Target sequence, tRNA threonylcarbamoyladenosine biosynthesis protein TsaB from Saccharospirillaceae (possibly one domain of it): MMNLLSIDTTADLCSIALQAADQQYTFHESRPREHAKILLPEIQQLLQQAGLTASDLDLIVVGRGPGSFTGVRIATSVAQGLALAADCPILPVSTLQSVAYSASLTGAKSIWVALDARMSEWYFCRYQLAQLGNIPQSVSDEVVIAPKDLQLELDPQAVLVGNGWQTDYPLAESLQHFSGQVLGDILLPHAQHSLALAKQLLESNSAQAVAPEEAIPIYLRDKVTWDNKPKVGS
Starting binder sequence, a nanobody: QVQLQESGGGLVQAGGSLRLSCVASGRIDDDEMVVWFRQAPGKERKFVAAIFGRATMPAESVKGRFTISRDNAKNTVHLQMNSLKPEDTAVYYCHSLKSFEKPHYWGKGTQVTVSS

A model of the two together, with the target as the first chain:
């Protein structure tokens, strides 16, 4: 059986899931200002509990964004280092798709994901479940957008997930009269759900794992610069 | 442009020690992973050890013999290599994964030769 590790560090979240044989080990906590310091140590702790080393990993799943620049960079860097140590590939998973997957587990089939992107904007994408499996299929682009500018057709079956729906940002009129259900307990990616999604993506050939050097984050907003100027990621 | 410069290699007898240094031209942040690789002639470049913040991750083949550390005051990452073996003979490179968004060039590295 494969040994799989999933990592998400969106916002202040540190979410880790390790599958080792028939057991799972998890860490899922909000750690403001400390998630960079604890991520690799907590991964090493889970590996030790499972009786594994990094070299025993067969695949690393990482939330590739969109999300906070710092969080996505930290998760990706740690994933790349572990993958180099393990000589294994990385499967980047959309942060928005992972949240949609969590919603699909409740039976939702039309899912609108909004994550708080700050500055009165959301990371946003709409998903539908195909008739087969639980893989949410995007029916729009992943965007960063002010919610007052969203022009959407009403979908009374849509389920609203992600911490963006908890923001007090101004909403477009179509969203003010929207009758869809907000699921207040599905706010951010959960590494256990990202791991399950990753398995389905691979089994269906809907995604391919990549070499560690190719696991590139997706930044929808211009990067907050490390050196005073925006840089465009590749 | 950030450049990484390796130094500290040399010729050493088996069982000996060397300390490699990786000096960056720019700041190395605590949320930046720095990795040592090595490449023997005719072989692929292989992972040796990584450091992220204070956490370290040596390859299994060097665990217990090599220690990676950082000196933030000097913007330097070190690789302390003890109990050296002939199979450790290689050119050693350091690389910062902060540059995964655009590749850095690989430097010349530093040669380590372990004689029996």

Both chains were numbered sequentially from their first residue, so the nanobody numbers follow no antibody scheme. Every structure and every outcome below was computed: a structure prediction model's own interface score, not a laboratory assay, settled each verdict, and whether any of these designs really binds is unknown.

The modelled site was a largely helical, mostly nonpolar surface of the target. In the starting design, binder Phe52 sat among target Ala36, Leu40, Ile74 and Val78, with binder Met33 beside it on Val78 and Gly81. Binder Met57, Phe37 and Phe47 covered Leu82, Leu84 and Ala85, and binder Leu97 lay against Gln80 and Leu84. Charge entered at the edges, where binder Asp31 formed a salt bridge with target Arg73 and binder Glu101 formed one with target Lys223. Each trial altered the incumbent, the best design so far; a variant took its place only if predicted to be better, and otherwise the next trial returned to the same incumbent.

Trial 1 was D31Y + F100R. In CDR1, Asp31 paired with target Arg73 and touched Ile74; in CDR3, Phe100 lay against Thr76, Gln80 and Pro217. The variant was predicted to be neither a better nor a worse binder than the incumbent, which stayed in place. Tyr31 spread over Ala36, Thr70, Arg73 and Ile74, and its backbone hydrogen-bonded to Ser77, while Arg100 had only a marginal contact with Ile216. The broad aromatic contact may have offset the lost salt bridge and the lost Phe100 packing.

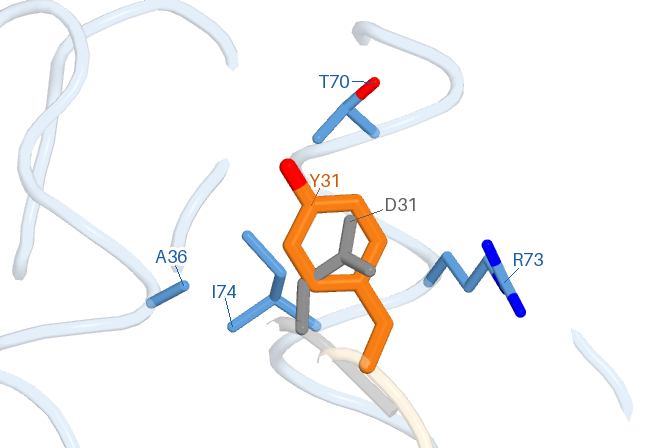
Close-up of D31Y with target Ala36, Thr70, Arg73 and Ile74; the old side chain is gray, the new one orange and the target's residues blue. These views use one predicted model apiece and draw its polar contacts as dashes; the text follows the consensus of the predictions, so the two can differ.

Trial 2 was A55N + L97K. Ala55, in CDR2, rested on target Leu40 and Pro41, and Leu97, in CDR3, on Gln80 and Leu84. Predicted affinity class for A55N + L97K: compromised, by a wide margin. The Asn55 side chain hydrogen-bonded to the backbone of Lys37 and kept Pro41, but Lys97 left Gln80 and Leu84 and lay near Arg73. Repulsion between these two positive charges is a plausible cause, although the trial did not separate the replacements.

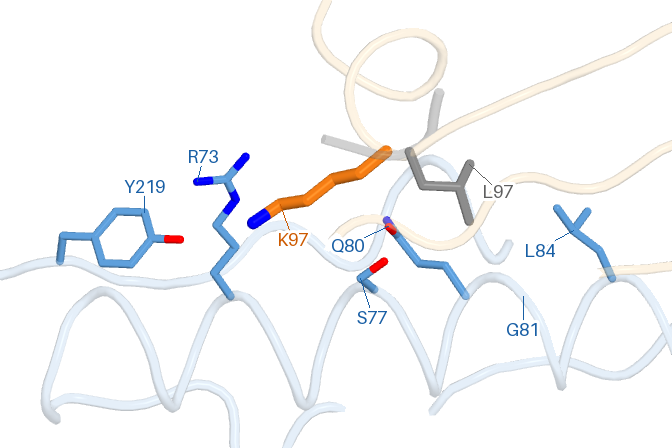
Close-up of L97K with target Arg73, Ser77, Gln80, Gly81, Leu84 and Tyr219.

Trial 3 was L97E + K98W. Leu97 again started on Gln80 and Leu84, and its neighbour Lys98 made only slight contact with target Arg73. In silico, the variant's affinity declined steeply relative to the incumbent. The predicted pose shifted; Glu97 kept Gln80 but lost Leu84, and Trp98 packed against Arg73. A charged side chain was probably a poor substitute for leucine beside nonpolar Leu84.

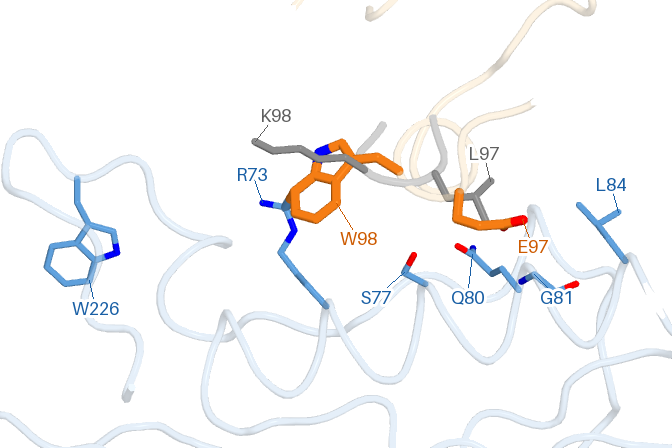
Close-up of L97E and K98W with target Arg73, Ser77, Gln80, Gly81, Leu84 and Trp226.

Trial 4 was F52Y + M57Y, both in CDR2. Phe52 filled the space between Ala36, Leu40, Ile74 and Val78, and Met57 covered Leu82 and Ala85. The variant looked, by prediction, like a much worse binder than the incumbent. The model settled on no reliable placement, so no new contacts could be read. Two added hydroxyl groups at nonpolar surfaces may have been unfavourable, but which replacement mattered more is unresolved.

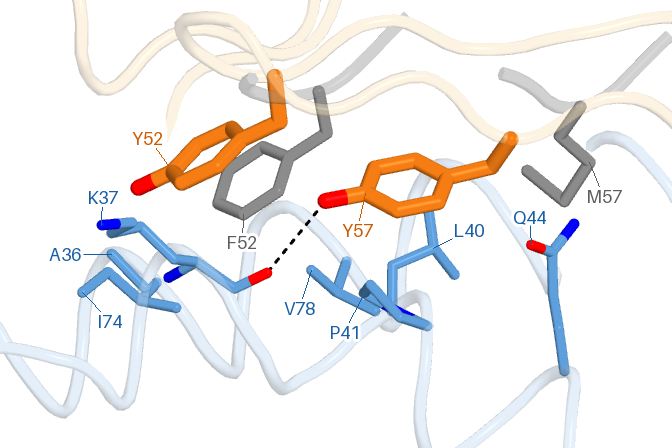
Close-up of F52Y and M57Y with target Ala36, Lys37, Leu40, Pro41, Gln44, Ile74 and Val78.

Trial 5 was M57G + E101Q. Met57 covered Leu82 and Ala85, while Glu101, in CDR3, hydrogen-bonded to target Tyr219, packed on it and formed a salt bridge with Lys223. Predicted affinity class for M57G + E101Q: compromised, again severely. The complex was not placed with confidence. Glycine has no side chain with which to cover Leu82 and Ala85, and glutamine has no charge to offer Lys223; either loss, or both, could have contributed.

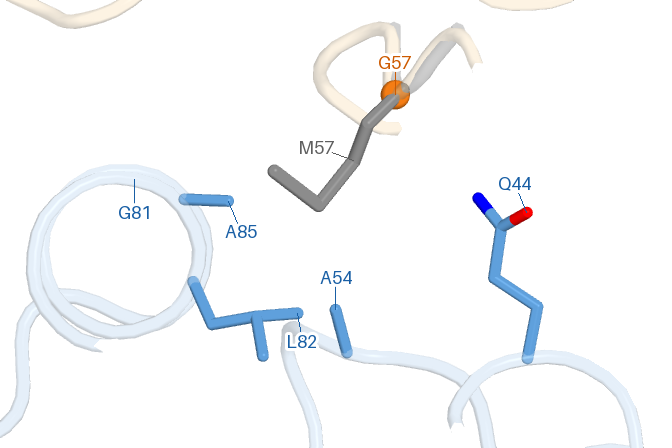
Close-up of M57G, laid onto the earlier design's pose, with target Gln44, Ala54, Gly81, Leu82 and Ala85.

Trial 6 was L97F + E101R. It altered Leu97, on Gln80 and Leu84, together with Glu101, the partner of Tyr219 and Lys223. In silico, affinity fell far below that of the incumbent. The pose moved: Phe97 held Gln80 and Leu84 and added Pro212 and Glu213, but Arg101 had no lasting contact with the target. Because Phe97 kept the old contacts, the loss may owe more to placing a positive charge where Glu101 had faced Lys223.

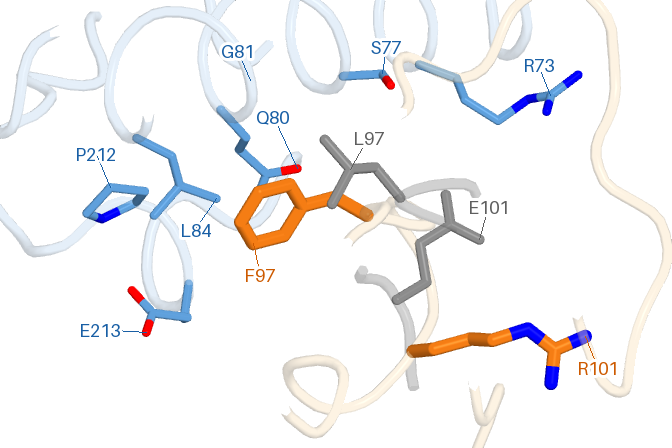
Close-up of L97F and E101R with target Arg73, Ser77, Gln80, Gly81, Leu84, Pro212 and Glu213.

Trial 7 was F52K + F100Y. Phe52 occupied its nonpolar site on Ala36, Leu40, Ile74 and Val78, and Phe100 touched Thr76, Gln80 and Pro217. The variant was predicted to be a far worse binder than the incumbent. No dependable pose emerged. Lysine's charge would be poorly accommodated among the nonpolar residues around position 52, which is a likely reason, though F100Y was not tested apart from it.

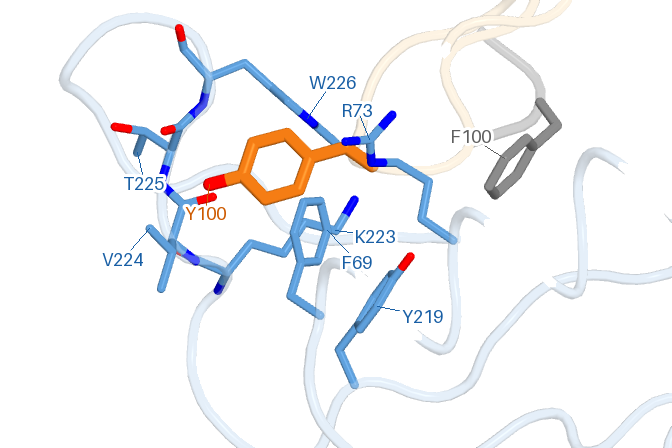
Close-up of F100Y, laid onto the earlier design's pose, with target Phe69, Arg73, Tyr219, Lys223, Val224, Thr225 and Trp226.

Trial 8 was F52A + L97S, which shortened two nonpolar side chains: Phe52, on Ala36, Leu40, Ile74 and Val78, and Leu97, on Gln80 and Leu84. Predicted affinity class for F52A + L97S: heavily compromised. The pose shifted, Ala52 kept only a trace of contact with Leu40, and Ser97 barely met Ser77 and Gln80. Met33 gained contacts with Leu40 and Leu82, but these probably could not replace the nonpolar surface lost at two positions.

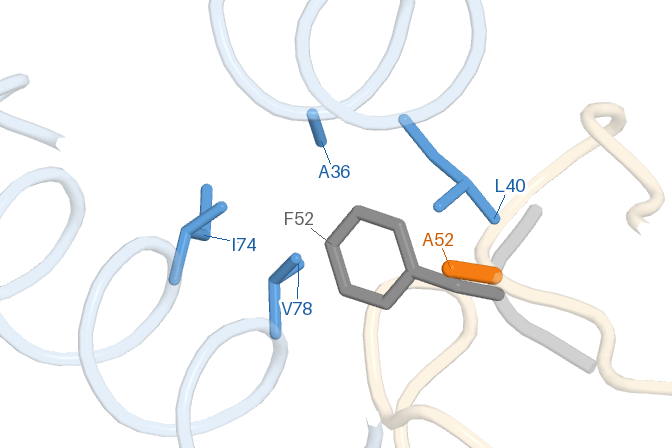
Close-up of F52A with target Ala36, Leu40, Ile74 and Val78.

Trial 9 was D31Y + F52M. It removed the Asp31 salt bridge with Arg73 and exchanged Phe52, on Ala36, Leu40, Ile74 and Val78, for a flexible nonpolar side chain. In silico, affinity declined relative to the incumbent, plainly but less drastically than in trial 8. Tyr31 made the same contacts as in trial 1, whereas Met52 kept only Ala36 and Val78 in a shifted pose. The reduced contact at position 52 may have been responsible.

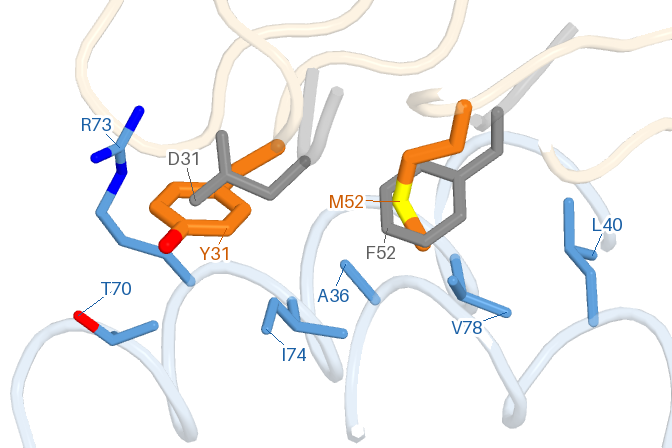
Close-up of D31Y and F52M with target Ala36, Leu40, Thr70, Arg73, Ile74 and Val78.

Trial 10 was F52R + L97Y. Phe52 and Leu97 once more began on their nonpolar neighbours, the first on Ala36, Leu40, Ile74 and Val78, the second on Gln80 and Leu84. The variant looked, in the prediction, like a far worse binder than the incumbent. It had no trustworthy pose. Arginine, like lysine in trial 7, would bring a charge into nonpolar surroundings, a likely but not isolated cause.

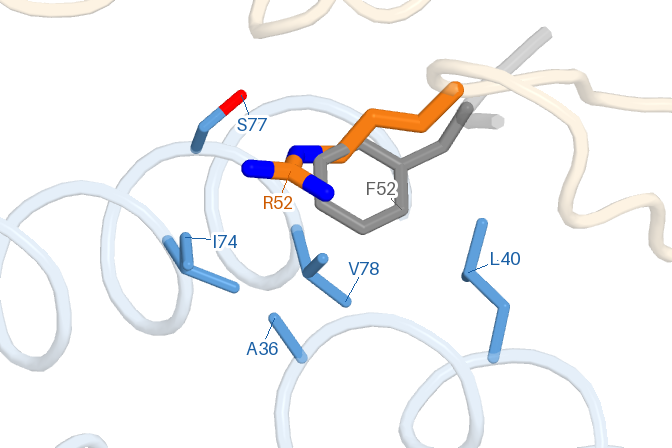
Close-up of F52R with target Ala36, Leu40, Ile74, Ser77 and Val78.

Trial 11 was D31I + F52Y. Asp31 supplied the salt bridge with Arg73, and Phe52 the central nonpolar packing. Predicted affinity class for D31I + F52Y: severely compromised. Tyr52 held all four of the old contacts and added Ser77, but Ile31 had no steady contact and the pose shifted. Glu32 took over the pairing with Arg73, while Thr56 lost its backbone hydrogen bond to Gln44. Isoleucine cannot pair with arginine, which may have contributed.

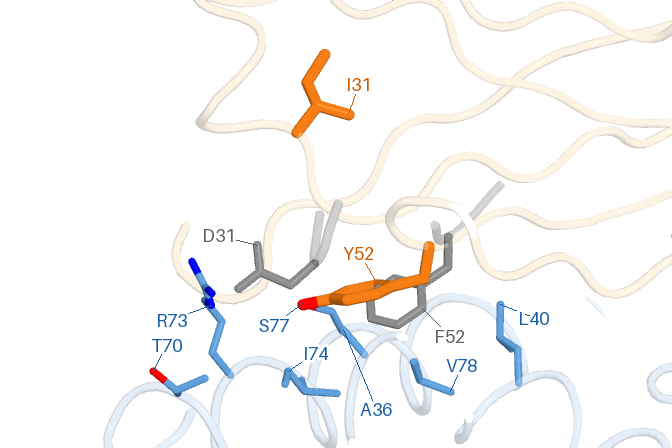
Close-up of D31I and F52Y with target Ala36, Leu40, Thr70, Arg73, Ile74, Ser77 and Val78.

Trial 12 was M33Q + E101D. Met33, in CDR1, packed on Val78 and Gly81; Glu101 bonded with Tyr219 and Lys223. In silico, affinity dropped far below the incumbent's. The contacts could not be read with confidence. Glutamine is polar where methionine had met Val78, and aspartate, though still negative, is shorter than glutamate; the trial could not apportion the loss.

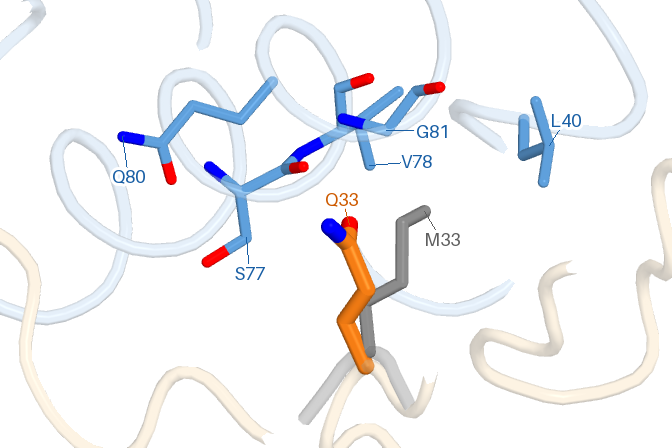
Close-up of M33Q, laid onto the earlier design's pose, with target Leu40, Ser77, Val78, Gln80 and Gly81.

Trial 13 was M57Y + K98L. Met57 covered Leu82 and Ala85, and Lys98 lay at the margin of Arg73. The variant was predicted to be a much worse binder than the incumbent. The model again gave no reliable pose. Tyrosine's rigid ring may have fitted poorly where flexible methionine had lain, but K98L was changed at the same time.

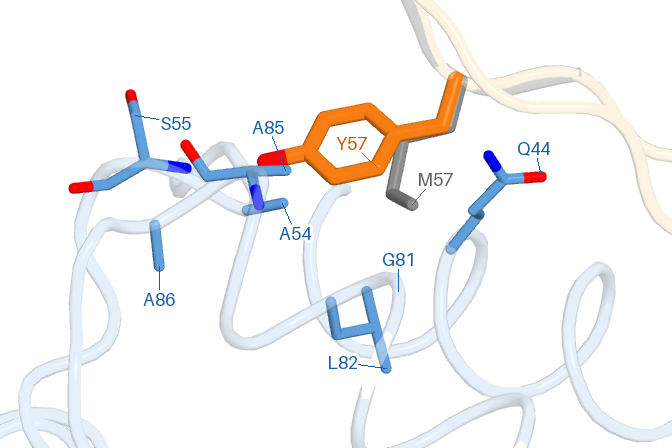
Close-up of M57Y, laid onto the earlier design's pose, with target Gln44, Ala54, Ser55, Gly81, Leu82, Ala85 and Ala86.

Trial 14 was G53E + M57L, both in CDR2. Gly53 had no steady contact with the target; Met57 covered Leu82 and Ala85. Predicted affinity class for G53E + M57L: improved, so this variant became the incumbent. Leu57 kept both of methionine's contacts, and Glu53 reached Ala36 and Lys37. Attraction between Glu53 and the positive Lys37 probably helped, though the share of each replacement is unknown.

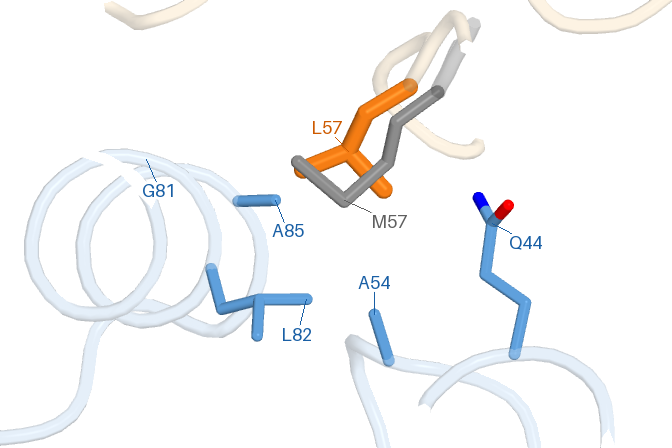
Close-up of M57L with target Gln44, Ala54, Gly81, Leu82 and Ala85.

Trial 15 was R54D + P58Y, made on the new incumbent. Neither Arg54 nor Pro58, both in CDR2, had a steady contact with the target. In silico, affinity declined relative to the incumbent. Asp54 and Tyr58 made no steady contact either, so the contacts do not explain the result.

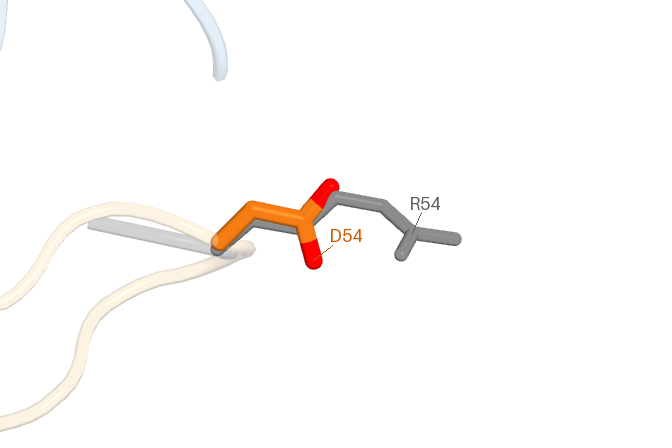
Close-up of R54D, with no target residue near enough to be drawn.

Trial 16 was E32D + F52M. Glu32, in CDR1, had no steady contact, and Phe52 in this incumbent packed on Ala36, Ile74 and Val78. The variant looked, by prediction, like a better binder than the incumbent, and replaced it. Met52 preserved all three contacts, while Asp32 still touched nothing steadily. Leu97 gained Ser77, and Phe100 gained Leu84 and Pro212. Methionine is nonpolar and flexible, which may have suited the site, but the contacts do not show which replacement brought the gain.

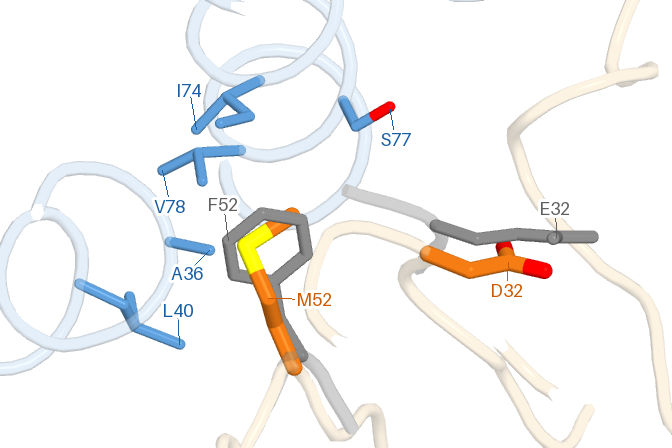
Close-up of E32D and F52M with target Ala36, Leu40, Ile74, Ser77 and Val78.

The best design overall was therefore the one from trial 16, carrying E32D + F52M + G53E + M57L and predicted to be far better than the start: QVQLQESGGGLVQAGGSLRLSCVASGRIDDDDMVVWFRQAPGKERKFVAAIMERATLPAESVKGRFTISRDNAKNTVHLQMNSLKPEDTAVYYCHSLKSFEKPHYWGKGTQVTVSS

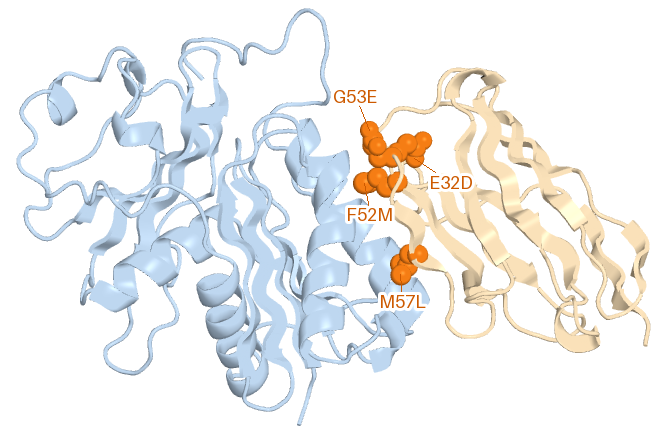
The whole complex, with the target pale blue, the binder pale orange and the side chains that differ from the start shown as orange spheres.

Taken together, the predictions favored a binder with a nonpolar core and charges matched at its rim. Position 52 called for a sizeable nonpolar side chain against Ala36, Ile74 and Val78: phenylalanine served, and methionine did so in the later background, though not alongside D31Y in the earlier one. Alanine, lysine, arginine and tyrosine there all accompanied large predicted losses. Position 57 favored leucine or methionine over Leu82 and Ala85, and glycine and tyrosine were best avoided. Methionine at 33 and leucine at 97 were also best kept; every replacement tried at 97 came with a large loss, though never alone.

At the rim, aspartate at 31 suited Arg73, with tyrosine a possible but unproven alternative. Glutamate at 53 suited Lys37, and glutamate at 101 was safest left unchanged, even though its contacts with Tyr219 and Lys223 no longer featured in the best design's interface. There, Lys102 instead paired with Glu213 and Glu214. The predictions advised against positive charge facing Arg73 or Lys223, and against polar or charged groups in the nonpolar core. Since every trial joined two replacements, these preferences remain provisional until each is tested singly.